# Reading a Nanobody Interface on a Helix-Turn-Helix Protein

The target is a DNA-binding helix-turn-helix protein from Eubacteriales; the sequence shown may be one domain of it. The binder is a nanobody, a single antibody domain that makes contact mainly through three loops, CDR1 to CDR3. Every structure and outcome here is a computed prediction; none comes from a laboratory measurement.

Target sequence: MRTIISGVRLCRLKAGLETSEAAELLGIARGTLYKLEQGYLYPSIKLLNRMRKLYKCSADEILNGLNIKESSKVSECSK

Starting nanobody: EVQLVESGGGVVQPGGSLRLSCVASRIDISNDVIAWYRQTPGNQRDWLATIFDSSDTTYADSVKGRFTVSRDNAKNTVYLQMNSLRPEDTALYYCRDYNDEYWGQGTLVTVSS

Structure prediction before any mutation:
């Protein structure tokens, strides 16, 4: 069975960061990062820039595959 | 070759302030994600703060409102301003560059009553 991995998750894995560590550094709840990685949320511009810098990925790489789930309009870091 | 060097630690009374510096050599950290950690004897390192750029910083709840991270790109330096220091802030303080896998050697902060 083949699973499409979101750009958010792929970039985190390439950076070698665990989910809890990445969420901490990004300043978001771990559950928010989970929803971002599953495609339930889009990152805000601010969060996308944090991810670009932390994961060393382009915005295009991060956003790749985020439309594979039903969307939710919850923005970043309202924890 | 590549080094991060922390400085500015010392002994201070409770309620006092210190500013720590993290200076990089041989690399430009002006666009790097830099984080501050501290470690007490016998314990793991605790994350304190991260700087993504001059206007984008995050903090652990334990230090929010007391500690401020900032960056001076002209000096290739990241700072940690520590205010309202408490005895429990006594620790060895480290900076880390997330663009590379470098840690500094640490600078000791002692808050004595």
């Amino acid at each position: 069975m083949r699973t499409i991995i979101s750009g958010v998750r792929l970039c985190r894995l390439k950076a070698g960061l665990e989910t809890s560590e990445a969420a901490e550094l990004l300043g978001i709840a771990r559950g928010t990062l989970y929803k971002l990685e599953q495609g339930y949320l889009y990152p805000s511009i601010k969060l996308l820039n944090r991810m670009r810098k932390l994961y060393k990925c382009s915005a295009d790489e991060i956003l790749n595959g985020l439309n594979i789930k039903e969307s939710s309009k919850v923005s970043e870091c309202s924890k | 070759e590549v080094q991060l060097v922390e400085s500015g630690g010392g002994v201070v009374q409770p309620g006092g302030s210190l500013r720590l510096s993290c200076v990089a050599s041989r690399i430009d950290i002006s666009n790097d994600v830099i984080a501050w950690y501290r470690q007490t004897p016998g314990n793991q390192r605790d994350w304190l703060a991260t700087i993504f750029d001059s206007s984008d910083t995050t903090y652990a709840d334990s230090v929010k409102g007391r500690f401020t991270v900032s960056r001076d790109n002209a000096k290739n330096t990241v700072y940690l301003q520590m205010n309202s220091l408490r005895p429990e802030d006594t620790a060895l303080y480290y900076c880390r560059d997330y663009n590379d896998e470098y840690w500094g050697q640490g600078t000791l902060v002692t808050v004595s009553s």

Numbering runs sequentially along each chain, not by an antibody scheme.

In the starting model, CDR2 lies over a patch of target helix that is both greasy and positively charged. The binder's F52 packs on the target's L25, L26 and R50, and its backbone hydrogen-bonds to K53. D53 forms a salt bridge with K53, and D56 forms one with R50. T58 bonds to the backbone of L25. From CDR1, V33 packs on K53 and L54; from the framework, W47 packs on E24 and L25. In CDR3, R96 pairs with E21, Y98 reaches L17, L25, L54 and E21, and the backbone of N99 bonds to K56.

Each trial alters the best design so far, and its substitutions are kept only if the result is predicted to bind better.

## Trial 1

Should D56G/Y98F be avoided?

D56, in CDR2, packs on the target's K46 and R50 and forms a salt bridge with R50. Y98, in CDR3, packs on L17, L25 and L54 and hydrogen-bonds to E21.

Yes, predicted binding drops sharply, and the best design so far stays as it was. The model no longer settles on a dependable placement, so there are no new contacts to trust. A likely contributor is the loss of D56's negative charge opposite two basic residues, though the pair was tested together.

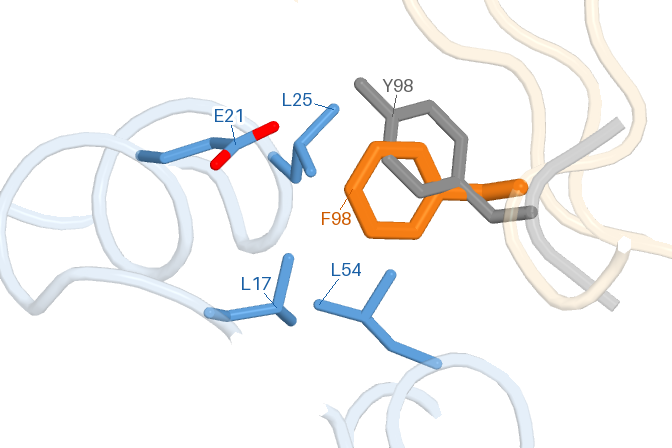
Close-up of Y98F, with the old side chain gray, the new one orange and target residues L17, E21, L25 and L54 blue. In every panel, a dashed line is a polar contact in that particular model; the text counts only contacts that most of the models share.

## Trial 2

Does T50I/F52G reduce the binder's affinity for the target?

Both positions are in CDR2. T50 only grazes the target's L25. F52 packs on L25, L26 and R50, while its backbone bonds to K53.

Yes, the predicted reduction is large, and neither substitution is kept. No reliable pose emerges. Glycine has no side chain to cover the leucines, which may explain much of the loss, but T50I cannot be cleared.

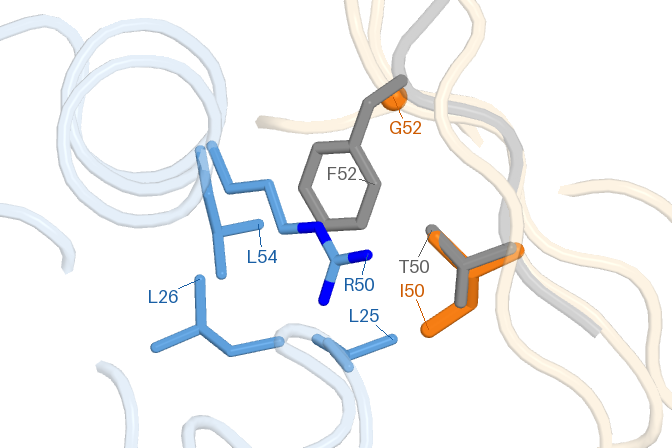
Close-up of T50I and F52G, laid onto the earlier design's pose, with target residues L25, L26, R50 and L54.

## Trial 3

Would T50G/F52E strengthen how the binder grips the target?

The starting contacts still apply: T50 makes slight contact with L25, and F52 covers L25, L26 and R50. This time F52 gives way to an acidic side chain.

No, the grip is predicted to be far weaker, and the design is dropped. The binder's position becomes uncertain. Glutamate could in principle attract R50 or K53, but a charged group is a poor match for the two leucines, which probably matters more here.

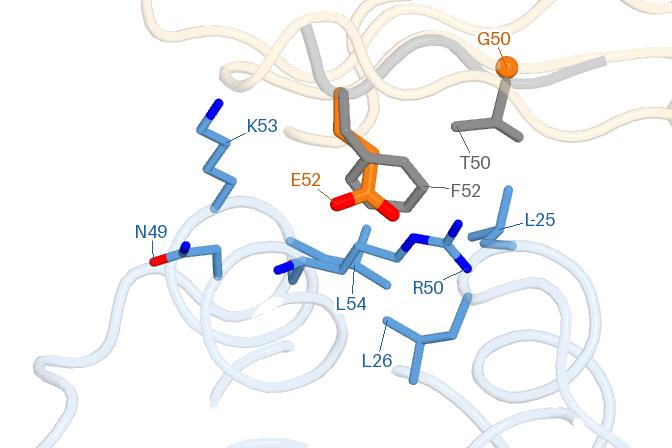
Close-up of T50G and F52E, laid onto the earlier design's pose, with target residues L25, L26, N49, R50, K53 and L54.

## Trial 4

Does the T50A/F52L variant retain less affinity for the target than the best design so far?

The same two residues change again, but both replacements are hydrophobic. F52 is the one with broad contact, across L25, L26 and R50; T50 touches L25 lightly.

Yes, it is predicted to retain much less, so the starting design remains the best. Again no trustworthy pose is found. Leucine is greasy but lacks phenylalanine's flat aromatic ring, so hydrophobicity alone may not be enough at position 52. T50A may share the blame.

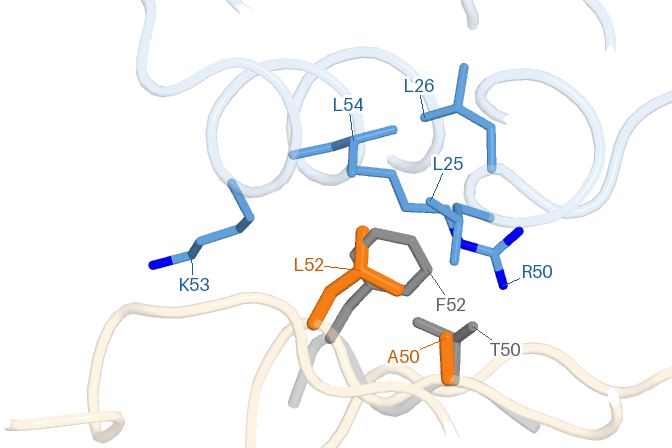
Close-up of T50A and F52L, with target residues L25, L26, R50, K53 and L54.

## Trial 5

Should S55T/E101G be avoided?

S55 sits in CDR2 and E101 in CDR3. Neither holds a steady contact with the target.

No, the pair is predicted to improve binding, and both substitutions are carried forward. T55 and G101 make no steady target contact either, so the contacts at these positions don't explain the gain. Nor can it be assigned to one substitution.

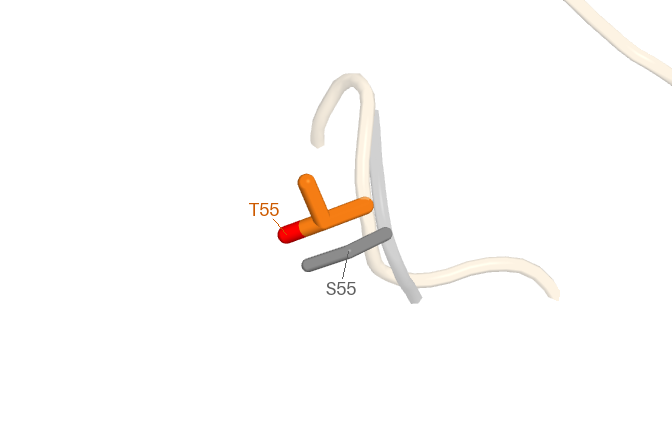
Close-up of S55T, with no target residue near enough to be drawn.

## Trial 6

Does F52Y/D56G reduce the binder's affinity for the target?

In the best design so far, F52 packs on L25, L26, R50 and K53, and its backbone bonds to K53. D56 packs on K46 and R50 and holds its salt bridge with R50.

Yes, the model predicts a severe reduction, and the design is not adopted. The complex has no dependable arrangement. Tyrosine keeps the aromatic ring but adds a polar hydroxyl, while glycine removes the charge facing K46 and R50. The lost charge is a plausible cause, though not an isolated one.

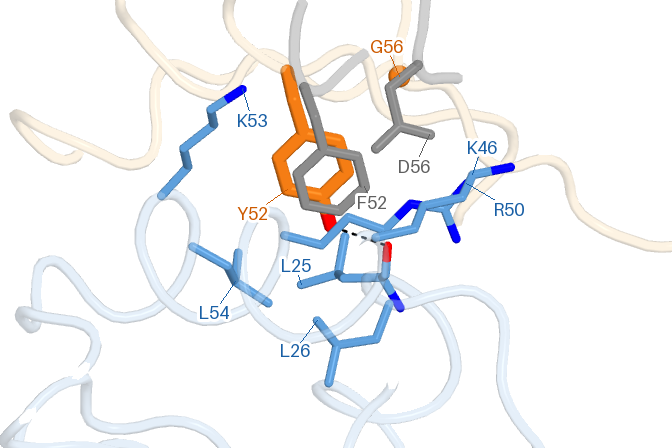
Close-up of F52Y and D56G, with target residues L25, L26, K46, R50, K53 and L54.

## Trial 7

Would T58I/N99F strengthen how the binder grips the target?

T58, in CDR2, packs on G27, and its side chain hydrogen-bonds to the backbone of L25. N99, in CDR3, packs on K56 and bonds to it through its own backbone.

No, binding is predicted to weaken greatly, and the best design so far stands. I58 now packs on L26 and F99 on K56, but the hydrogen bonds at both positions are gone. F52 also loses its packing on L25 and K53, and Y98 its bond to E21. The added greasy surface probably doesn't repay those losses.

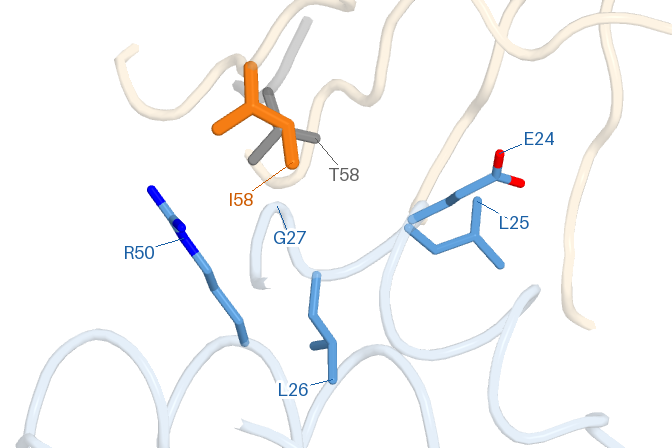
Close-up of T58I, with target residues E24, L25, L26, G27 and R50.

## Trial 8

Does the R96D/Y98L variant retain less affinity for the target than the best design so far?

Both residues are in CDR3. R96 forms a salt bridge with the target's E21. Y98 hydrogen-bonds to E21 too, and packs on L17, L25 and L54.

Yes, it is predicted to retain far less, and it is set aside. No firm pose survives. R96D places a negative charge near the negative E21, so repulsion is a reasonable suspicion, but Y98L changes the same area.

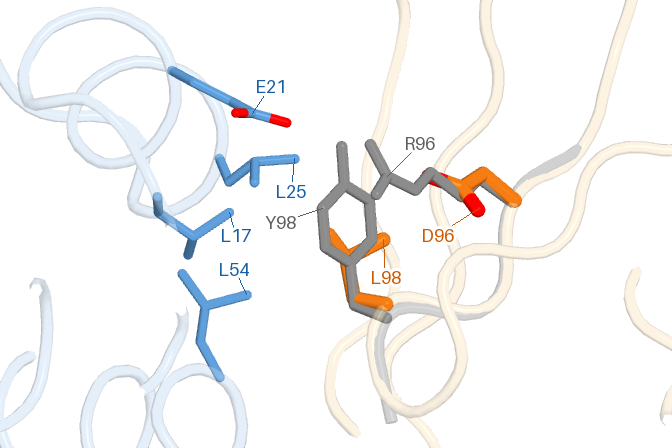
Close-up of R96D and Y98L, laid onto the earlier design's pose, with target residues L17, E21, L25 and L54.

## Trial 9

Should V33K/A35W be avoided?

V33, in CDR1, packs on the target's K53 and L54. A35, also in CDR1, has only marginal contact with L25.

Yes, a large loss of binding is predicted, and nothing is carried forward. The binder's placement can't be modelled with confidence. K33 would bring a positive charge close to the positive K53, which likely disfavors the interface; the much bulkier W35 may also interfere.

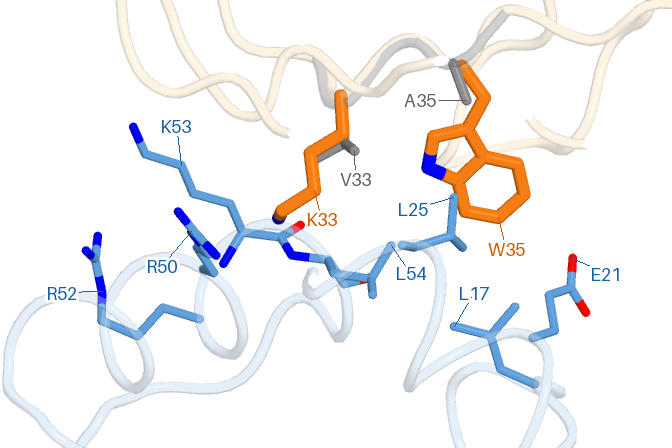
Close-up of V33K and A35W, laid onto the earlier design's pose, with target residues L17, E21, L25, R50, R52, K53 and L54.

## Trial 10

Does T50W/D53Q reduce the binder's affinity for the target?

In the best design so far, T50 packs on L25, and D53 forms a salt bridge with K53. Both belong to CDR2.

Yes, affinity is predicted to fall steeply, leaving the best design unchanged. The model offers no settled interface. Tryptophan is far larger than threonine and may not fit against L25, although D53Q also removes a charge.

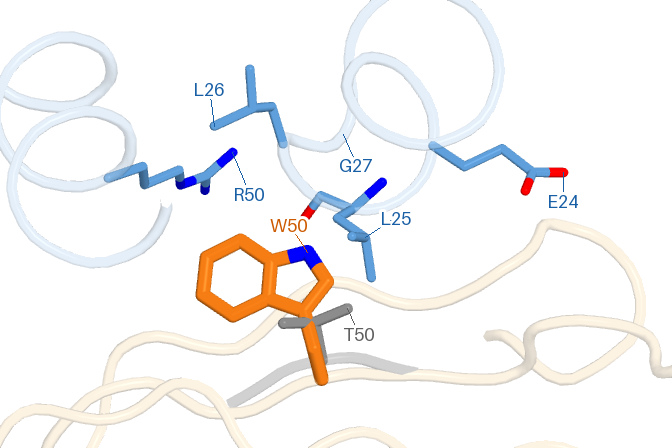
Close-up of T50W, laid onto the earlier design's pose, with target residues E24, L25, L26, G27 and R50.

## Trial 11

Would T50Y/F52Y strengthen how the binder grips the target?

T50 packs on L25. Nearby, F52 spreads over L25, L26, R50 and K53, with a backbone bond to K53. Both become tyrosine.

No, the predicted grip is much poorer, and neither tyrosine is kept. The pose is again unreliable. Extra bulk at position 50 is one possible cause; the added hydroxyl at position 52 is another, and this trial can't separate them.

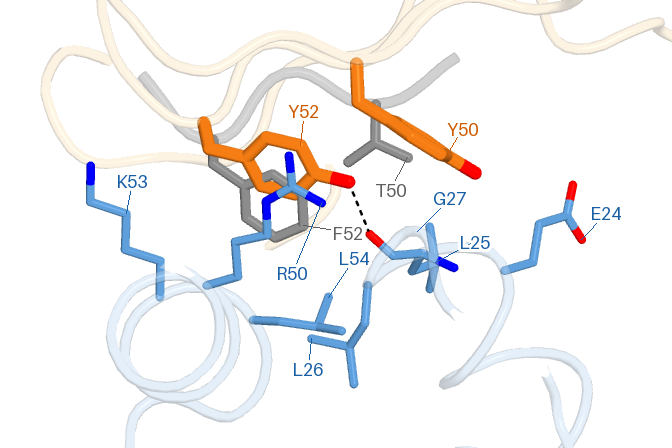
Close-up of T50Y and F52Y, with target residues E24, L25, L26, G27, R50, K53 and L54.

## Trial 12

Does the D53S/D56S/Y98Q variant retain less affinity for the target than the best design so far?

D53 pairs with K53, and D56 pairs with R50 while packing on K46. Y98 packs on L17, L25 and L54 and bonds to E21.

Yes, much less is predicted to remain, so all three substitutions are discarded. No convincing pose is left. Two negative charges vanish from beside a basic patch, a likely source of the loss, but the part played by Y98Q is hidden.

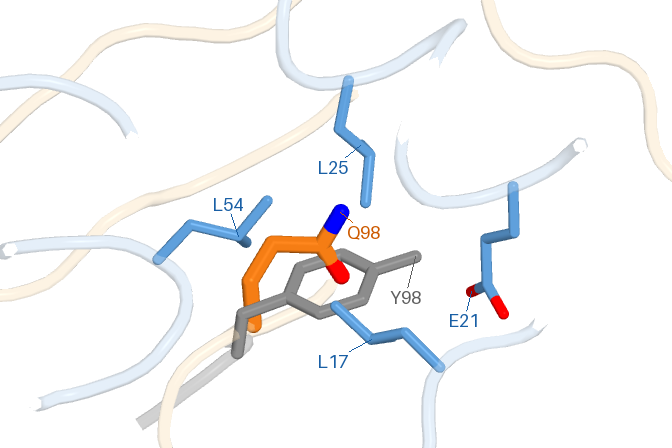
Close-up of Y98Q, laid onto the earlier design's pose, with target residues L17, E21, L25 and L54.

## Trial 13

Should S54P/N99D/D100N be avoided?

S54, in CDR2, and D100, in CDR3, have no steady target contact. N99 packs on K56 and bonds to it through its backbone.

No, binding is predicted to improve, and all three substitutions join the best design so far. D99 still packs on K56 and now forms a salt bridge with it, while P54 and N100 remain without steady contacts. The new charge pairing may help, but the other two substitutions can't be ruled out as contributors.

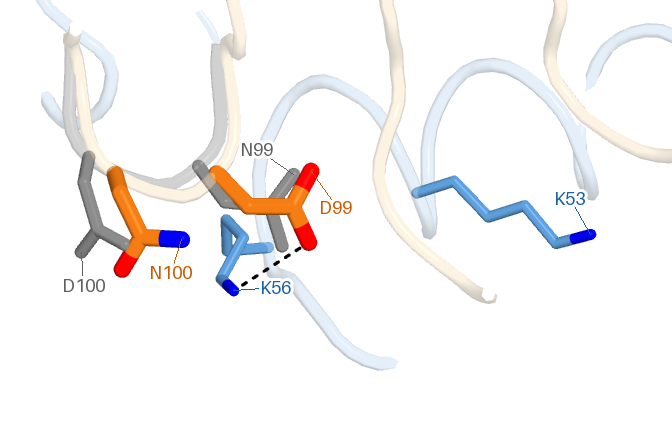
Close-up of N99D and D100N, with target residues K53 and K56.

## Trial 14

Does F52V/R96S/Y98L reduce the binder's affinity for the target?

F52 covers L25, L26, R50 and K53, and its backbone bonds to K53. R96 pairs with E21, and Y98 packs on L17, L25 and L54 and bonds to E21.

Yes, a large reduction is predicted, and the best design so far holds its place. The interface can't be placed reliably. Valine is smaller than phenylalanine and not aromatic, so it probably covers the leucines less well. The CDR3 substitutions cloud the picture.

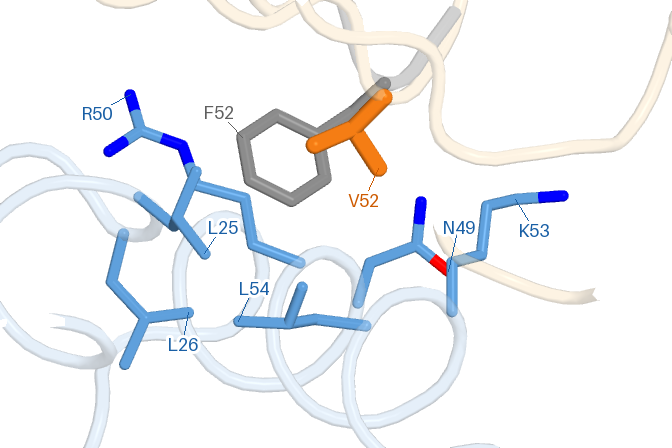
Close-up of F52V, with target residues L25, L26, N49, R50, K53 and L54.

## Trial 15

Would D53T/Y98F strengthen how the binder grips the target?

D53 holds its salt bridge with K53. Y98 packs on L17, L25 and L54 and hydrogen-bonds to E21.

No, binding is predicted to stay about where it was, so the pair isn't adopted. T53 packs on K53 without the salt bridge, and F98 keeps L25 and L54 but loses L17 and E21. T50 loses its packing on L25, and F52 loses both its contacts with K53. The backbone of N31 gains a bond to K53, which may partly compensate.

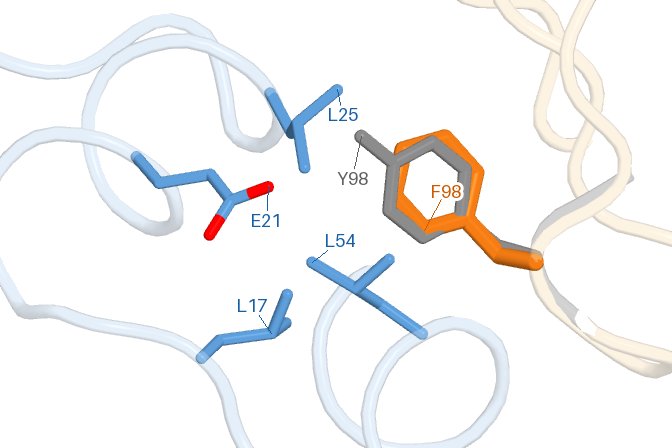
Close-up of Y98F, with target residues L17, E21, L25 and L54.

## Trial 16

Does the V33E/T58V/Y98I variant retain less affinity for the target than the best design so far?

V33 packs on K53 and L54. T58 packs on G27, and its side chain bonds to the backbone of L25. Y98 contacts L17, L25, L54 and E21.

Yes, it is predicted to retain far less, and it goes no further. The modelled position is not dependable. E33 would set a charged group against the greasy L54, a plausible weakness, but three changes at once leave the cause open.

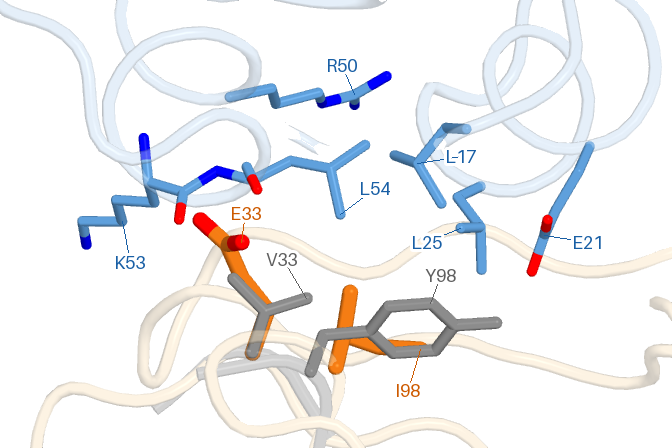
Close-up of V33E and Y98I, laid onto the earlier design's pose, with target residues L17, E21, L25, R50, K53 and L54.

## Trial 17

Should Y98Q/D99N be avoided?

Y98 packs on L17, L25 and L54 and bonds to E21. D99 packs on K56 and forms a salt bridge with it.

No, the pair is predicted to strengthen binding, and it is carried forward. Q98 keeps only its packing on L25. N99 still packs on K56, and its side chain hydrogen-bonds to the backbone of K53 and L54. The binder's D32 takes up a salt bridge with K56, while R96 loses its link to E21 and T50 its packing on L25. The new polar contacts probably outweigh those losses.

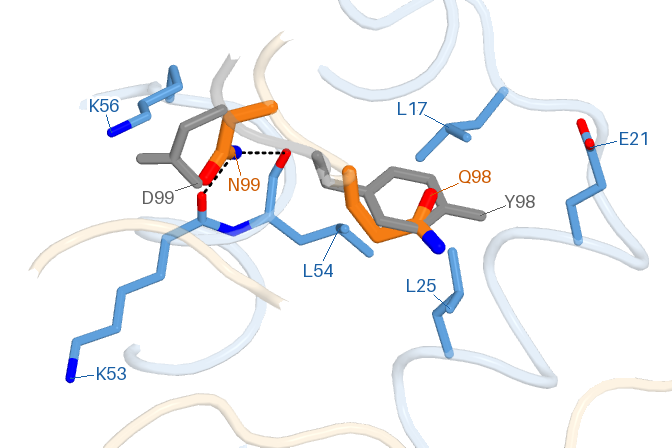
Close-up of Y98Q and D99N, with target residues L17, E21, L25, K53, L54 and K56.

## The overall best design

The design from trial 17 is the overall best, predicted to bind far better than the starting one. It differs by S54P, S55T, Y98Q, D100N and E101G; position 99 is asparagine again, as at the start.

Final nanobody: EVQLVESGGGVVQPGGSLRLSCVASRIDISNDVIAWYRQTPGNQRDWLATIFDPTDTTYADSVKGRFTVSRDNAKNTVYLQMNSLRPEDTALYYCRDQNNGYWGQGTLVTVSS

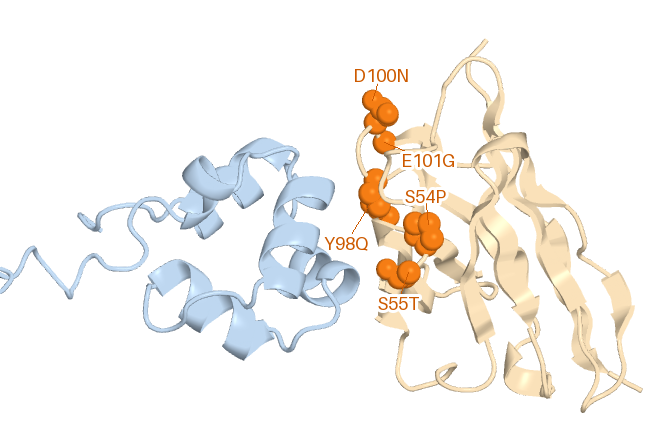
The whole final complex, with the target pale blue, the binder pale orange and the side chains that differ from the start shown as orange spheres.

## What this target wants from a binder

The predictions favor a binder that joins a greasy contact to well-placed negative charge. At position 52 they favor phenylalanine, over L26, R50 and K53: glycine, glutamate, leucine, valine and tyrosine all came with large losses, though always alongside other substitutions. Position 50 favors a small polar threonine, whose side chain bonds to the backbone of L25 in the final model. Every replacement there did badly, but never alone.

Keep an acidic residue at 56, facing K46 and R50; each design without it fared far worse. D53 pairs with K53 but looks less strict, since threonine was tolerated alongside Y98F. D32 can serve K56.

Keep V33 small and hydrophobic against K53 and L54, as both charged replacements appeared in failing designs. T58 is best left alone on present evidence.

CDR3 is more adaptable. Asparagine at 99 suits the final arrangement, and glutamine at 98 works there, although it also appeared in a poor design that had lost two aspartates. The salt bridge from R96 to E21 is dispensable in the final model, yet replacing R96 came with large losses.

Above all, avoid stripping negative charge from position 56 or trading away F52. Substitutions away from the contacts can also matter, as S55T/E101G shows, even when the model doesn't reveal why.